User: What surface does the nanobody cover on this PepSY domain-containing protein from Rhodospirillales?
Target: MTGRILRCATLALCGALMALPAAGPARADDDDCRGGGISRAQAIQIARSLGMVRVQEVECDDDEWEVEGRDPAGREMEVEIDRRTGRVIEVERD
Starting nanobody: QVQLVESGGGLVQPGGSLRLSCAASGFTGTIVQMGWYRQAPGKQRELVARFYKNGYKIYADSVKGRFTISGDNAKNTVYLQMNSLKPEDTAVYYCNALLSKSESSRKIKEYWGQGTQVTVSS

This is the structural model for those sequences.
């Protein structure tokens, strides 16, 4: 269980003060995981190239995009993508 | 006996053009993606362009607008049209392919060509 989001519940959040980076807001924008590489939108397009027709979750973890969704038959699938190059690391299908 | 056969490298003057080709053969699975990397002397190998099965494409920032990757899925071949070449483009260019072996196993194997030299010099 490497979900780091488990620790963000300990911080108080103030919506009016964006200069104070609270741990509460997740990386909502594609740019949060871009780091000179593949954006969230590009990761989604790569997953679609492998047959994902319905994207359900997109997560950036270390050096990987993890895109979860479903194929045309409604089967669950997950694609792991190298964040820097867009190389497909792994494809799992139900 | 998967083989990636590269062609099209050579010596060219700045501003010139070259077209690289890479054909994959000797496999029974499905190509997930193909692409081009390059490695200049003393530098790390870097992505140049990537071509995905559905036609989606990704380019390195340094080559956008000058290089075009394209593919012929029926021939398992990708091409790299390189225009407006600069001395900084001098490198060994490597074809890369990722293949999926079977339908229920999602093991992806990576293959590389032997590389083709591109030299941009006046």
């Amino acid at each position: 269980m490497t979900g780091r989001i488990l620790r963000c519940a300990t911080l108080a959040l103030c919506g009016a003060l964006m200069a104070l980076p609270a741990a509460g807001p997740a990386r909502a924008d594609d740019d949060d995981c871009r780091g000179g590489g593949i954006s969230r939108a590009q990761a989604i397009q790569i997953a679609r190239s492998l047959g994902m027709v319905r994207v359900q979750e997109v997560e950036c973890d270390d050096d990987e995009w993890e895109v979860e969704g479903r194929d045309p038959a409604g089967r669950e699938m997950e694609v792991e993508i190298d964040r820097r190059t867009g190389r497909v690391i792994e494809v799992e299908r139900d | 006996q998967v083989q990636l056969v590269e062609s099209g490298g050579g010596l060219v003057q700045p501003g010139g053009s070259l077209r690289l080709s890479c054909a994959a053969s000797g496999f029974t699975g499905t190509i997930v993606q193909m692409g081009w990397y390059r490695q200049a002397p003393g530098k790390q190998r870097e992505l140049v362009a990537r071509f995905y099965k559905n036609g989606y494409k990704i380019y390195a920032d340094s080559v956008k607008g000058r290089f075009t990757i394209s593919g012929d899925n029926a021939k398992n071949t990708v091409y790299l049209q390189m225009n407006s070449l600069k001395p900084e483009d001098t490198a060994v260019y490597y074809c890369n392919a990722l293949l999926s072996k079977s339908e229920s196993s999602r093991k992806i194997k990576e293959y590389w060509g032997q590389g083709t030299q591109v030299t941009v010099s006046s």

Reply: It covers one face of a helix, a neighbouring loop and the strand that follows. All structures and binding changes here come from computation, not laboratory measurement. Numbering runs sequentially along each chain, with no antibody scheme.

User: The starting nanobody is the baseline. What do Tyr56Phe and Ile58His do in its CDR2?

Reply: Together they are predicted to weaken binding. Neither this variant nor the start has a reliable placement on the target, so contacts cannot explain why.

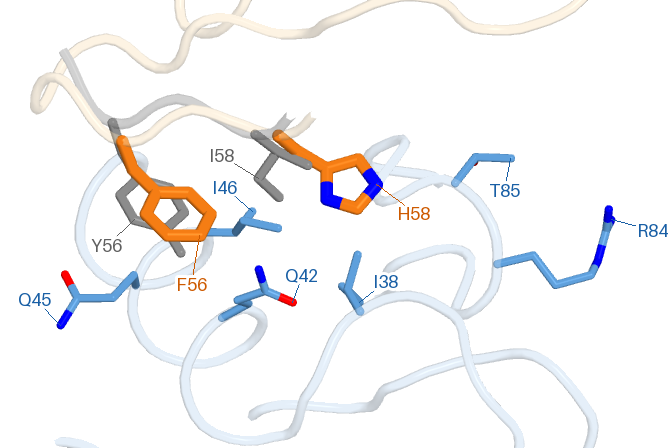
Tyr56Phe and Ile58His near target Gln42, Gln45 and Ile46, with old side chains gray, new ones orange and target residues blue. These views use one predicted model apiece and draw its polar contacts as dashes; only those that persist from model to model count as bonds in the text.

User: What about Lys53Ile, in the same loop?

Reply: This is also predicted to diminish binding. The position loses its positive charge, but the docking remains too uncertain to suggest a cause.

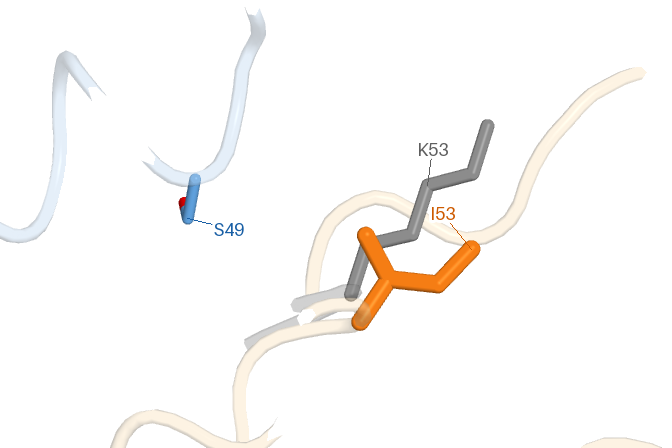
Lys53Ile near target Ser49.

User: And Asn54Gly next door?

Reply: It is predicted to strengthen binding greatly and becomes the baseline. The nanobody now settles into a defined position, with CDR2 against the target's helix. Gly54 itself only grazes target Ser49, so the benefit may come from glycine letting the loop turn more easily or fit more closely.

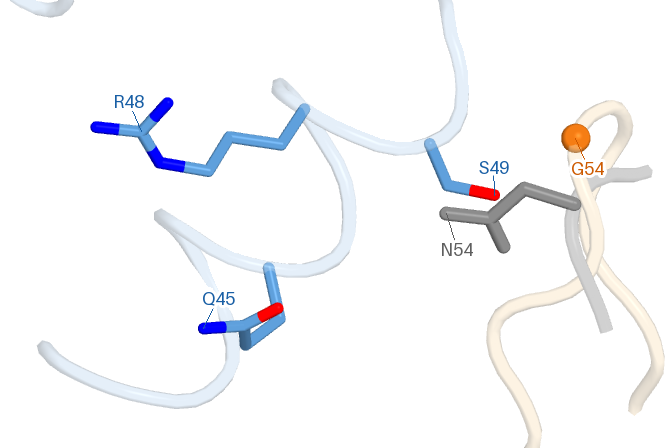
Asn54Gly near target Gln45, Arg48 and Ser49.

User: How does Tyr52Leu fare in CDR2?

Reply: Binding is predicted to weaken sharply. Tyr52 rests against target Ile46 and Val88 and hydrogen-bonds to the backbone of target Gly86, bridging helix and loop. Leucine is hydrophobic but shorter and has no hydroxyl, and the defined placement disappears.

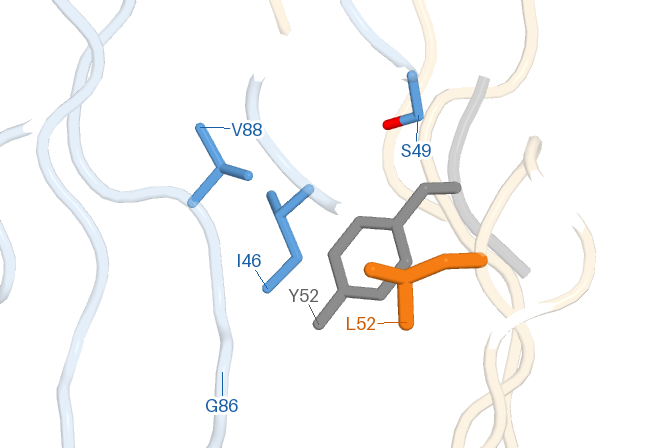
Tyr52Leu near target Ile46, Gly86 and Val88.

User: What if Tyr56Trp is paired with Ser104Ala in CDR3?

Reply: The pair is predicted to diminish binding greatly. Tyr56 lies along target Gln45 and Ile46, its backbone bonded to target Ser49, while Ser104 just brushes target Val91. The variant no longer docks convincingly. Tryptophan may fit the helix poorly, though neither change is isolated.

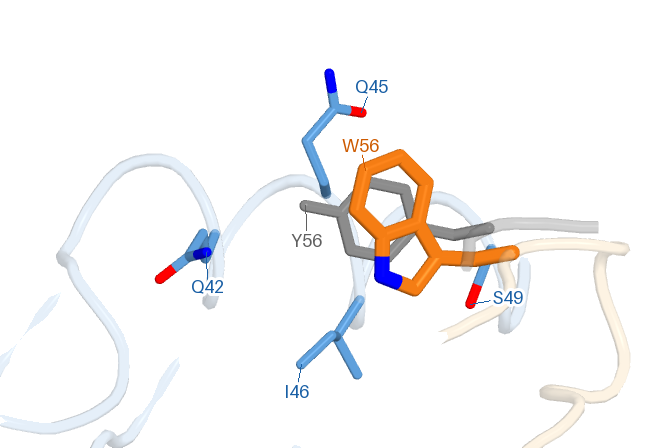
Tyr56Trp near target Gln45, Ile46 and Ser49.

User: What happens with Gly55Leu in CDR2?

Reply: It is predicted to weaken binding severely. The backbone of Gly55 hydrogen-bonds to target Ser49, and with leucine no dependable arrangement remains. A side chain here may crowd the helix or distort the turn.

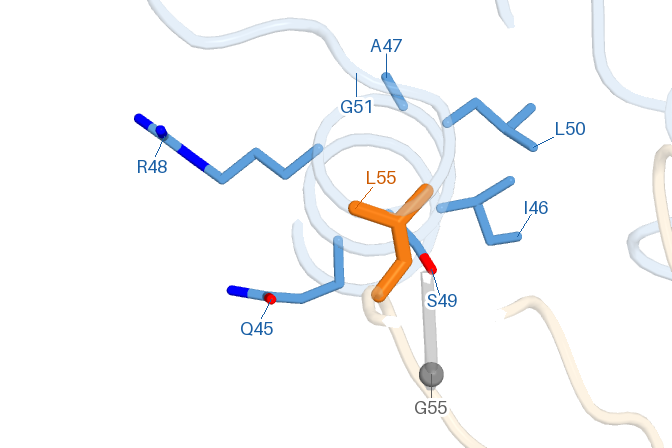
Gly55Leu, overlaid on the baseline complex, near target Gln45, Arg48 and Ser49.

User: And the more flexible side chain of Gly55Met?

Reply: Again, binding is predicted to diminish steeply. The model cannot place the nanobody, leaving no dependable bond to target Ser49. Branched and unbranched replacements fare alike, suggesting that this position needs glycine's small size or backbone freedom.

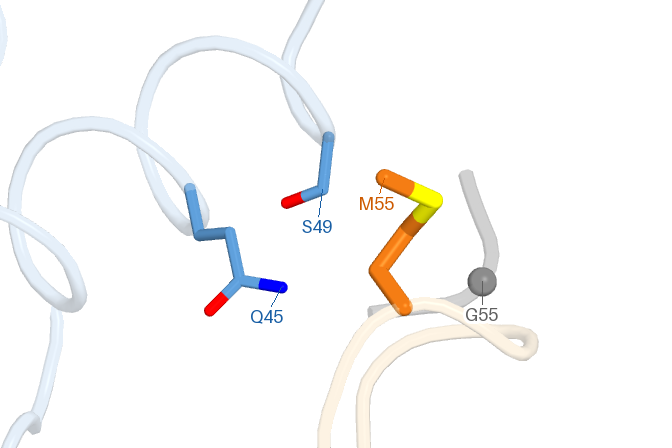
Gly55Met near target Gln45 and Ser49.

User: How about Arg50Ser with Tyr56Arg, both in CDR2?

Reply: Together they are predicted to weaken binding greatly. The nanobody's Arg50 hydrogen-bonds to the backbone of target Thr85 and Gly86. Serine may not reach that far, and arginine at 56 removes the ring lying on the target's helix. Either could account for the uncertain docking that follows.

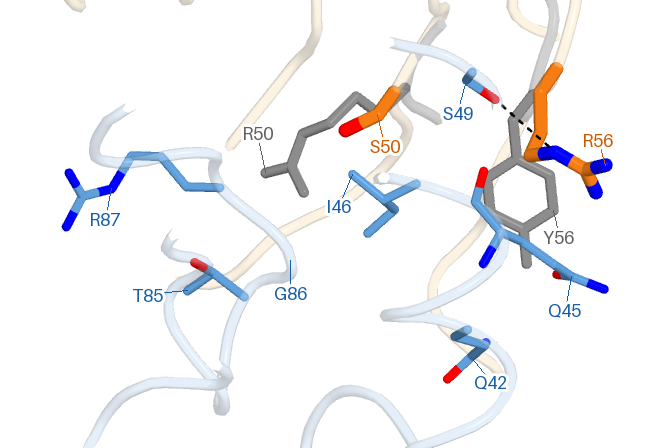
Arg50Ser and Tyr56Arg near target Gln45, Ile46, Thr85 and Gly86.

User: What of Gln33Leu in CDR1, together with Tyr52Val?

Reply: This combination is predicted to diminish binding heavily. Leucine cannot reproduce Gln33's hydrogen bond to the backbone of target Val88, and valine lacks Tyr52's reach toward target Ile46 and Gly86. No clear interface survives, and the two effects cannot be separated.

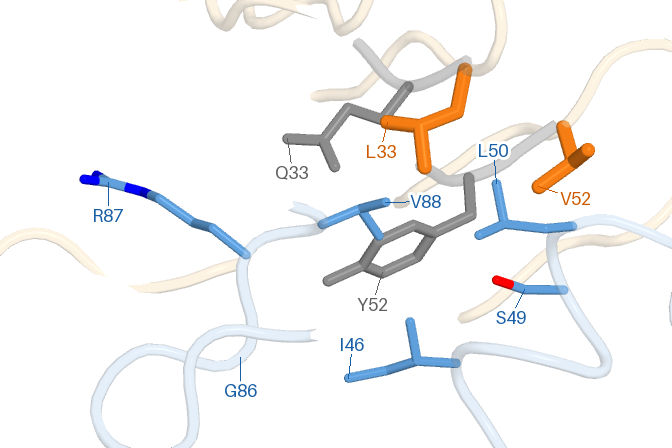
Gln33Leu and Tyr52Val near target Ile46, Gly86 and Val88.

User: And Tyr52Phe, which keeps the ring?

Reply: It too is predicted to weaken binding drastically. Only the hydroxyl is removed, yet the placement becomes unreliable. This points to the hydrogen bond with target Gly86 as a key part of the tyrosine's role.

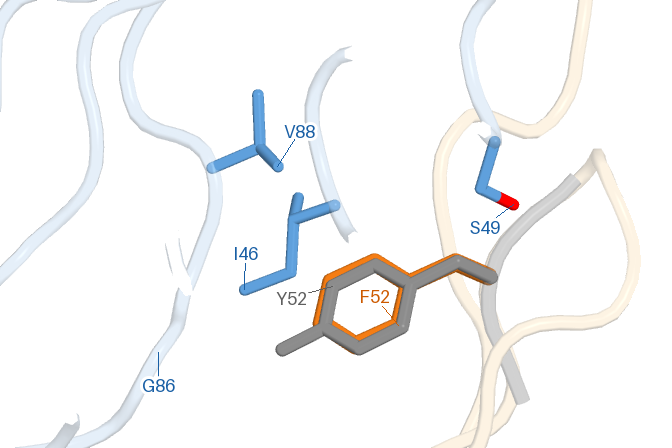
Tyr52Phe near target Ile46, Gly86 and Val88.

User: What does Glu110Phe do in CDR3?

Reply: It is predicted to diminish binding. Glu110 forms a salt bridge with target Arg87, whereas phenylalanine only leans against it. The nanobody's Leu98 also shifts from target Arg87 to Val88, and its Ile108 leaves target Ile89. A complementary charge seems to suit Arg87 better than a ring.

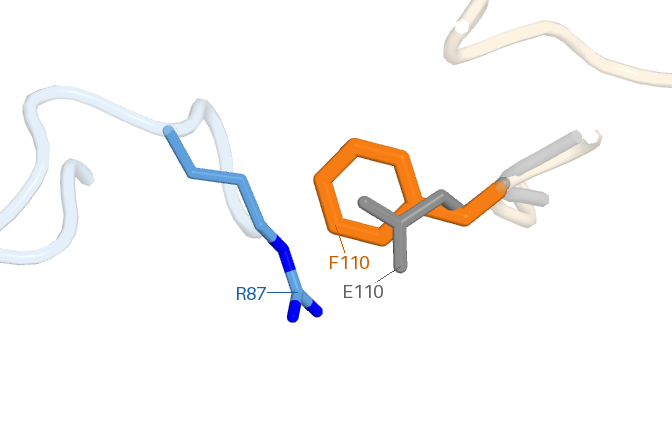
Glu110Phe beside target Arg87.

User: How do Arg50Asn and Ser104Thr fare together?

Reply: They are predicted to boost binding, and both join the baseline. Asn50 keeps the backbone bond to target Thr85 but not to Gly86, while Thr104 skims target Arg75 instead of Val91. The nanobody's framework Leu47 now meets target Thr85, and its Ile58 meets target Ile38 and Gln42, though its Ile108 leaves target Ile89. The shorter asparagine may allow closer seating, but neither change can be credited alone.

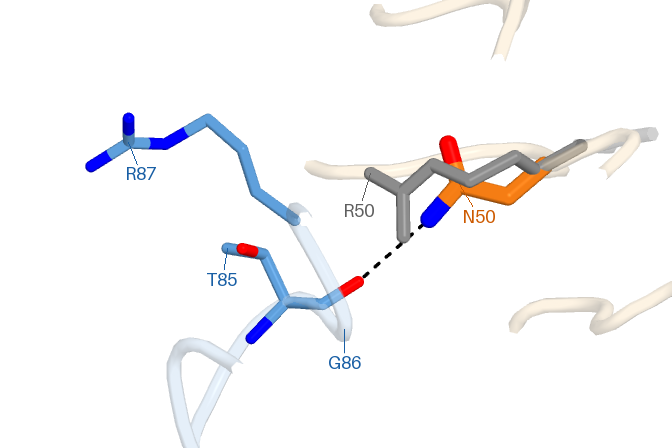
Arg50Asn near target Thr85, Gly86 and Arg87.

User: What about Lys107Arg in CDR3?

Reply: Predicted binding is essentially unchanged, so the baseline stays. Neither side chain makes lasting contact with the target. The nanobody's neighbouring Arg106 gains a salt bridge to target Glu92, without a clear benefit.

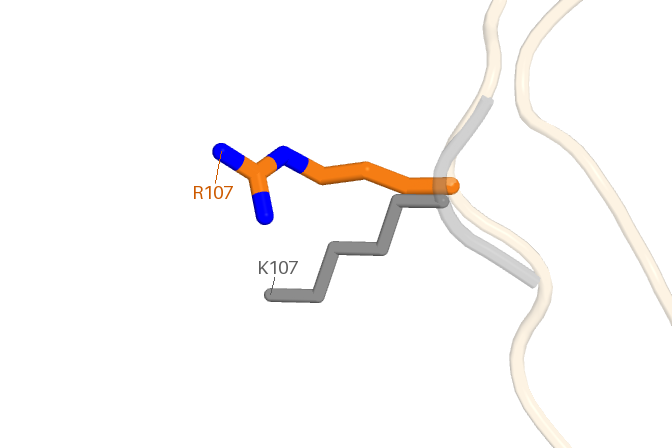
Lys107Arg, with the baseline nanobody overlaid on the variant complex and no target residue near enough to show.

User: And Lys53Ile on the current baseline?

Reply: This time binding is predicted to stay about level, and the change is not kept. Lys53's backbone bond to target Ser49 gives way to contact between isoleucine and target Leu50. The nanobody's Gly54 now bonds to Ser49 and its Tyr52 reaches Leu50, but its Val32 loses target Leu50 and Val88. Gains and losses appear to cancel.

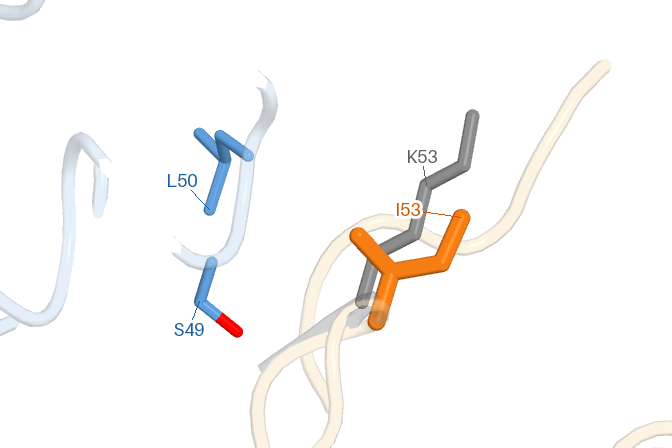
Lys53Ile near target Ser49 and Leu50.

User: What does Tyr56Lys do?

Reply: On its own, it is predicted to weaken binding greatly. Tyrosine's broad ring covers target Gln45 and Ile46, and with a slender, charged lysine the docking becomes unresolved. The helix appears to favor a flat, largely nonpolar partner of tyrosine's size.

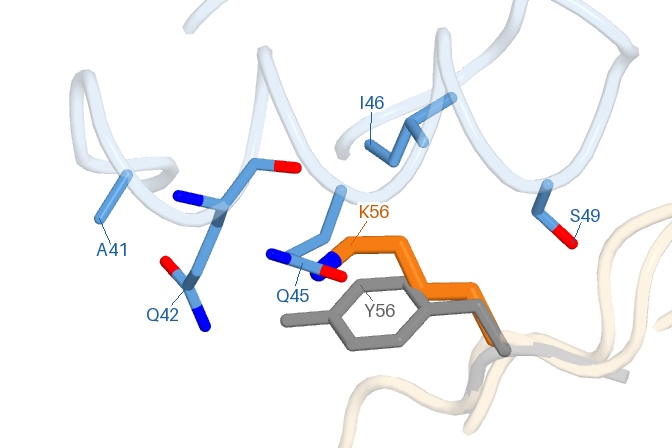
Tyr56Lys, overlaid on the baseline complex, near target Gln45, Ile46 and Ser49.

User: How about Tyr52Met with Leu98Lys in CDR3?

Reply: Binding is predicted to diminish sharply, and no trustworthy placement remains. Methionine lacks the hydroxyl that bonds to target Gly86. Leu98 nestles against target Arg87 and Val88, where lysine would bring like charges together. Both are plausible causes.

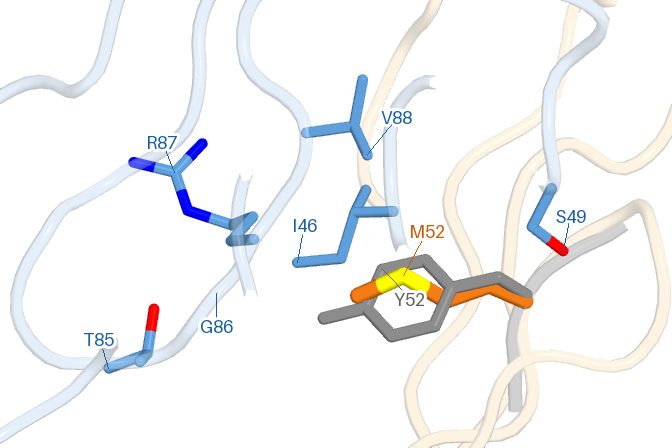
Tyr52Met, overlaid on the baseline complex, near target Ile46, Gly86 and Val88.

User: And Gln33Ala by itself?

Reply: It is predicted to leave binding much the same and is not carried forward. Alanine gives up the bond to target Val88, and the nanobody's Glu103 loses its bond to target Arg93. However, nanobody Arg106 and Ile108 pair backbone to backbone with target Val91 and Ile89 respectively, and Arg106 forms a salt bridge with target Glu92. These CDR3 contacts may compensate.

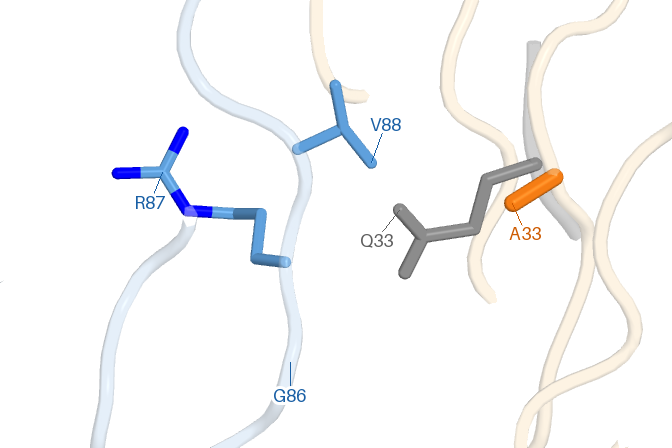
Gln33Ala near target Gly86, Arg87 and Val88.

User: What happens with Asn50Arg and Ile108Ala?

Reply: They are predicted to weaken binding greatly. The nanobody's Arg50 regains its bond to target Gly86 and touches target Arg87, and its Gln33 rests on target Val88. Yet its Leu47 loses target Thr85, and its Ile58 loses target Ile38 and Gln42, reversing the gains that arrive with asparagine. Alanine also gives up Ile108's contact with target Val88 and Glu90, so both changes may contribute.

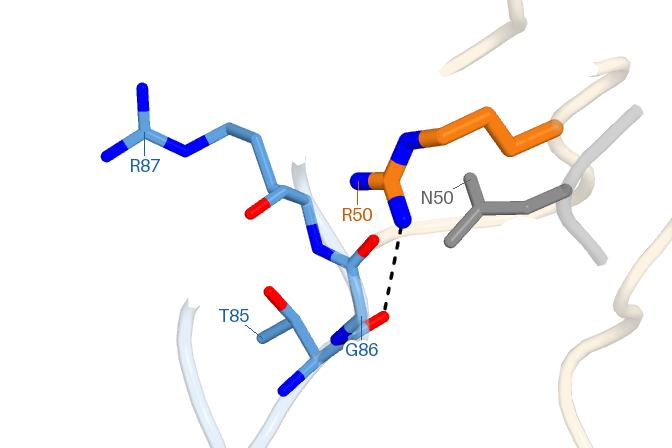
Asn50Arg near target Thr85, Gly86 and Arg87.

User: Which design comes out best overall?

Reply: The one carrying Arg50Asn, Asn54Gly and Ser104Thr. It has a confidently modelled interface and is predicted to bind far more strongly than the start.
Final nanobody: QVQLVESGGGLVQPGGSLRLSCAASGFTGTIVQMGWYRQAPGKQRELVANFYKGGYKIYADSVKGRFTISGDNAKNTVYLQMNSLKPEDTAVYYCNALLSKSETSRKIKEYWGQGTQVTVSS

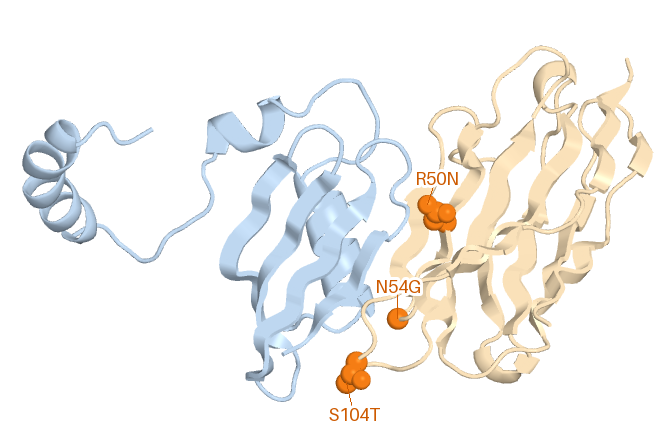
The whole final complex, with the target pale blue, the nanobody pale orange and side chains that differ from the start as orange spheres.

User: So what does this target want from a binder?

Reply: The predictions favor an interface centred on CDR2. Nanobody Tyr52 supplies a ring against target Ile46 and Val88 and a hydroxyl for the backbone of Gly86. Tyr56 covers the target's helix, and glycines at 54 and 55 seem to let the loop fit around target Ser49. Asparagine at 50, favored in combination with Thr104, goes with closer contact from nanobody Leu47 and Ile58.

Along the target's loop and strand, the predictions favor an acidic residue at nanobody position 110, facing target Arg87. Hydrophobic Leu98 and Ile108 beside target Val88 also look useful, though each is changed only in a pair. Nanobody positions 33, 53 and 107 tolerate some variation once the interface is established. The predictions argue against replacing Tyr52, even with phenylalanine, adding bulk at 55, putting a positive charge at 56, or trading the salt bridge at 110 for a ring.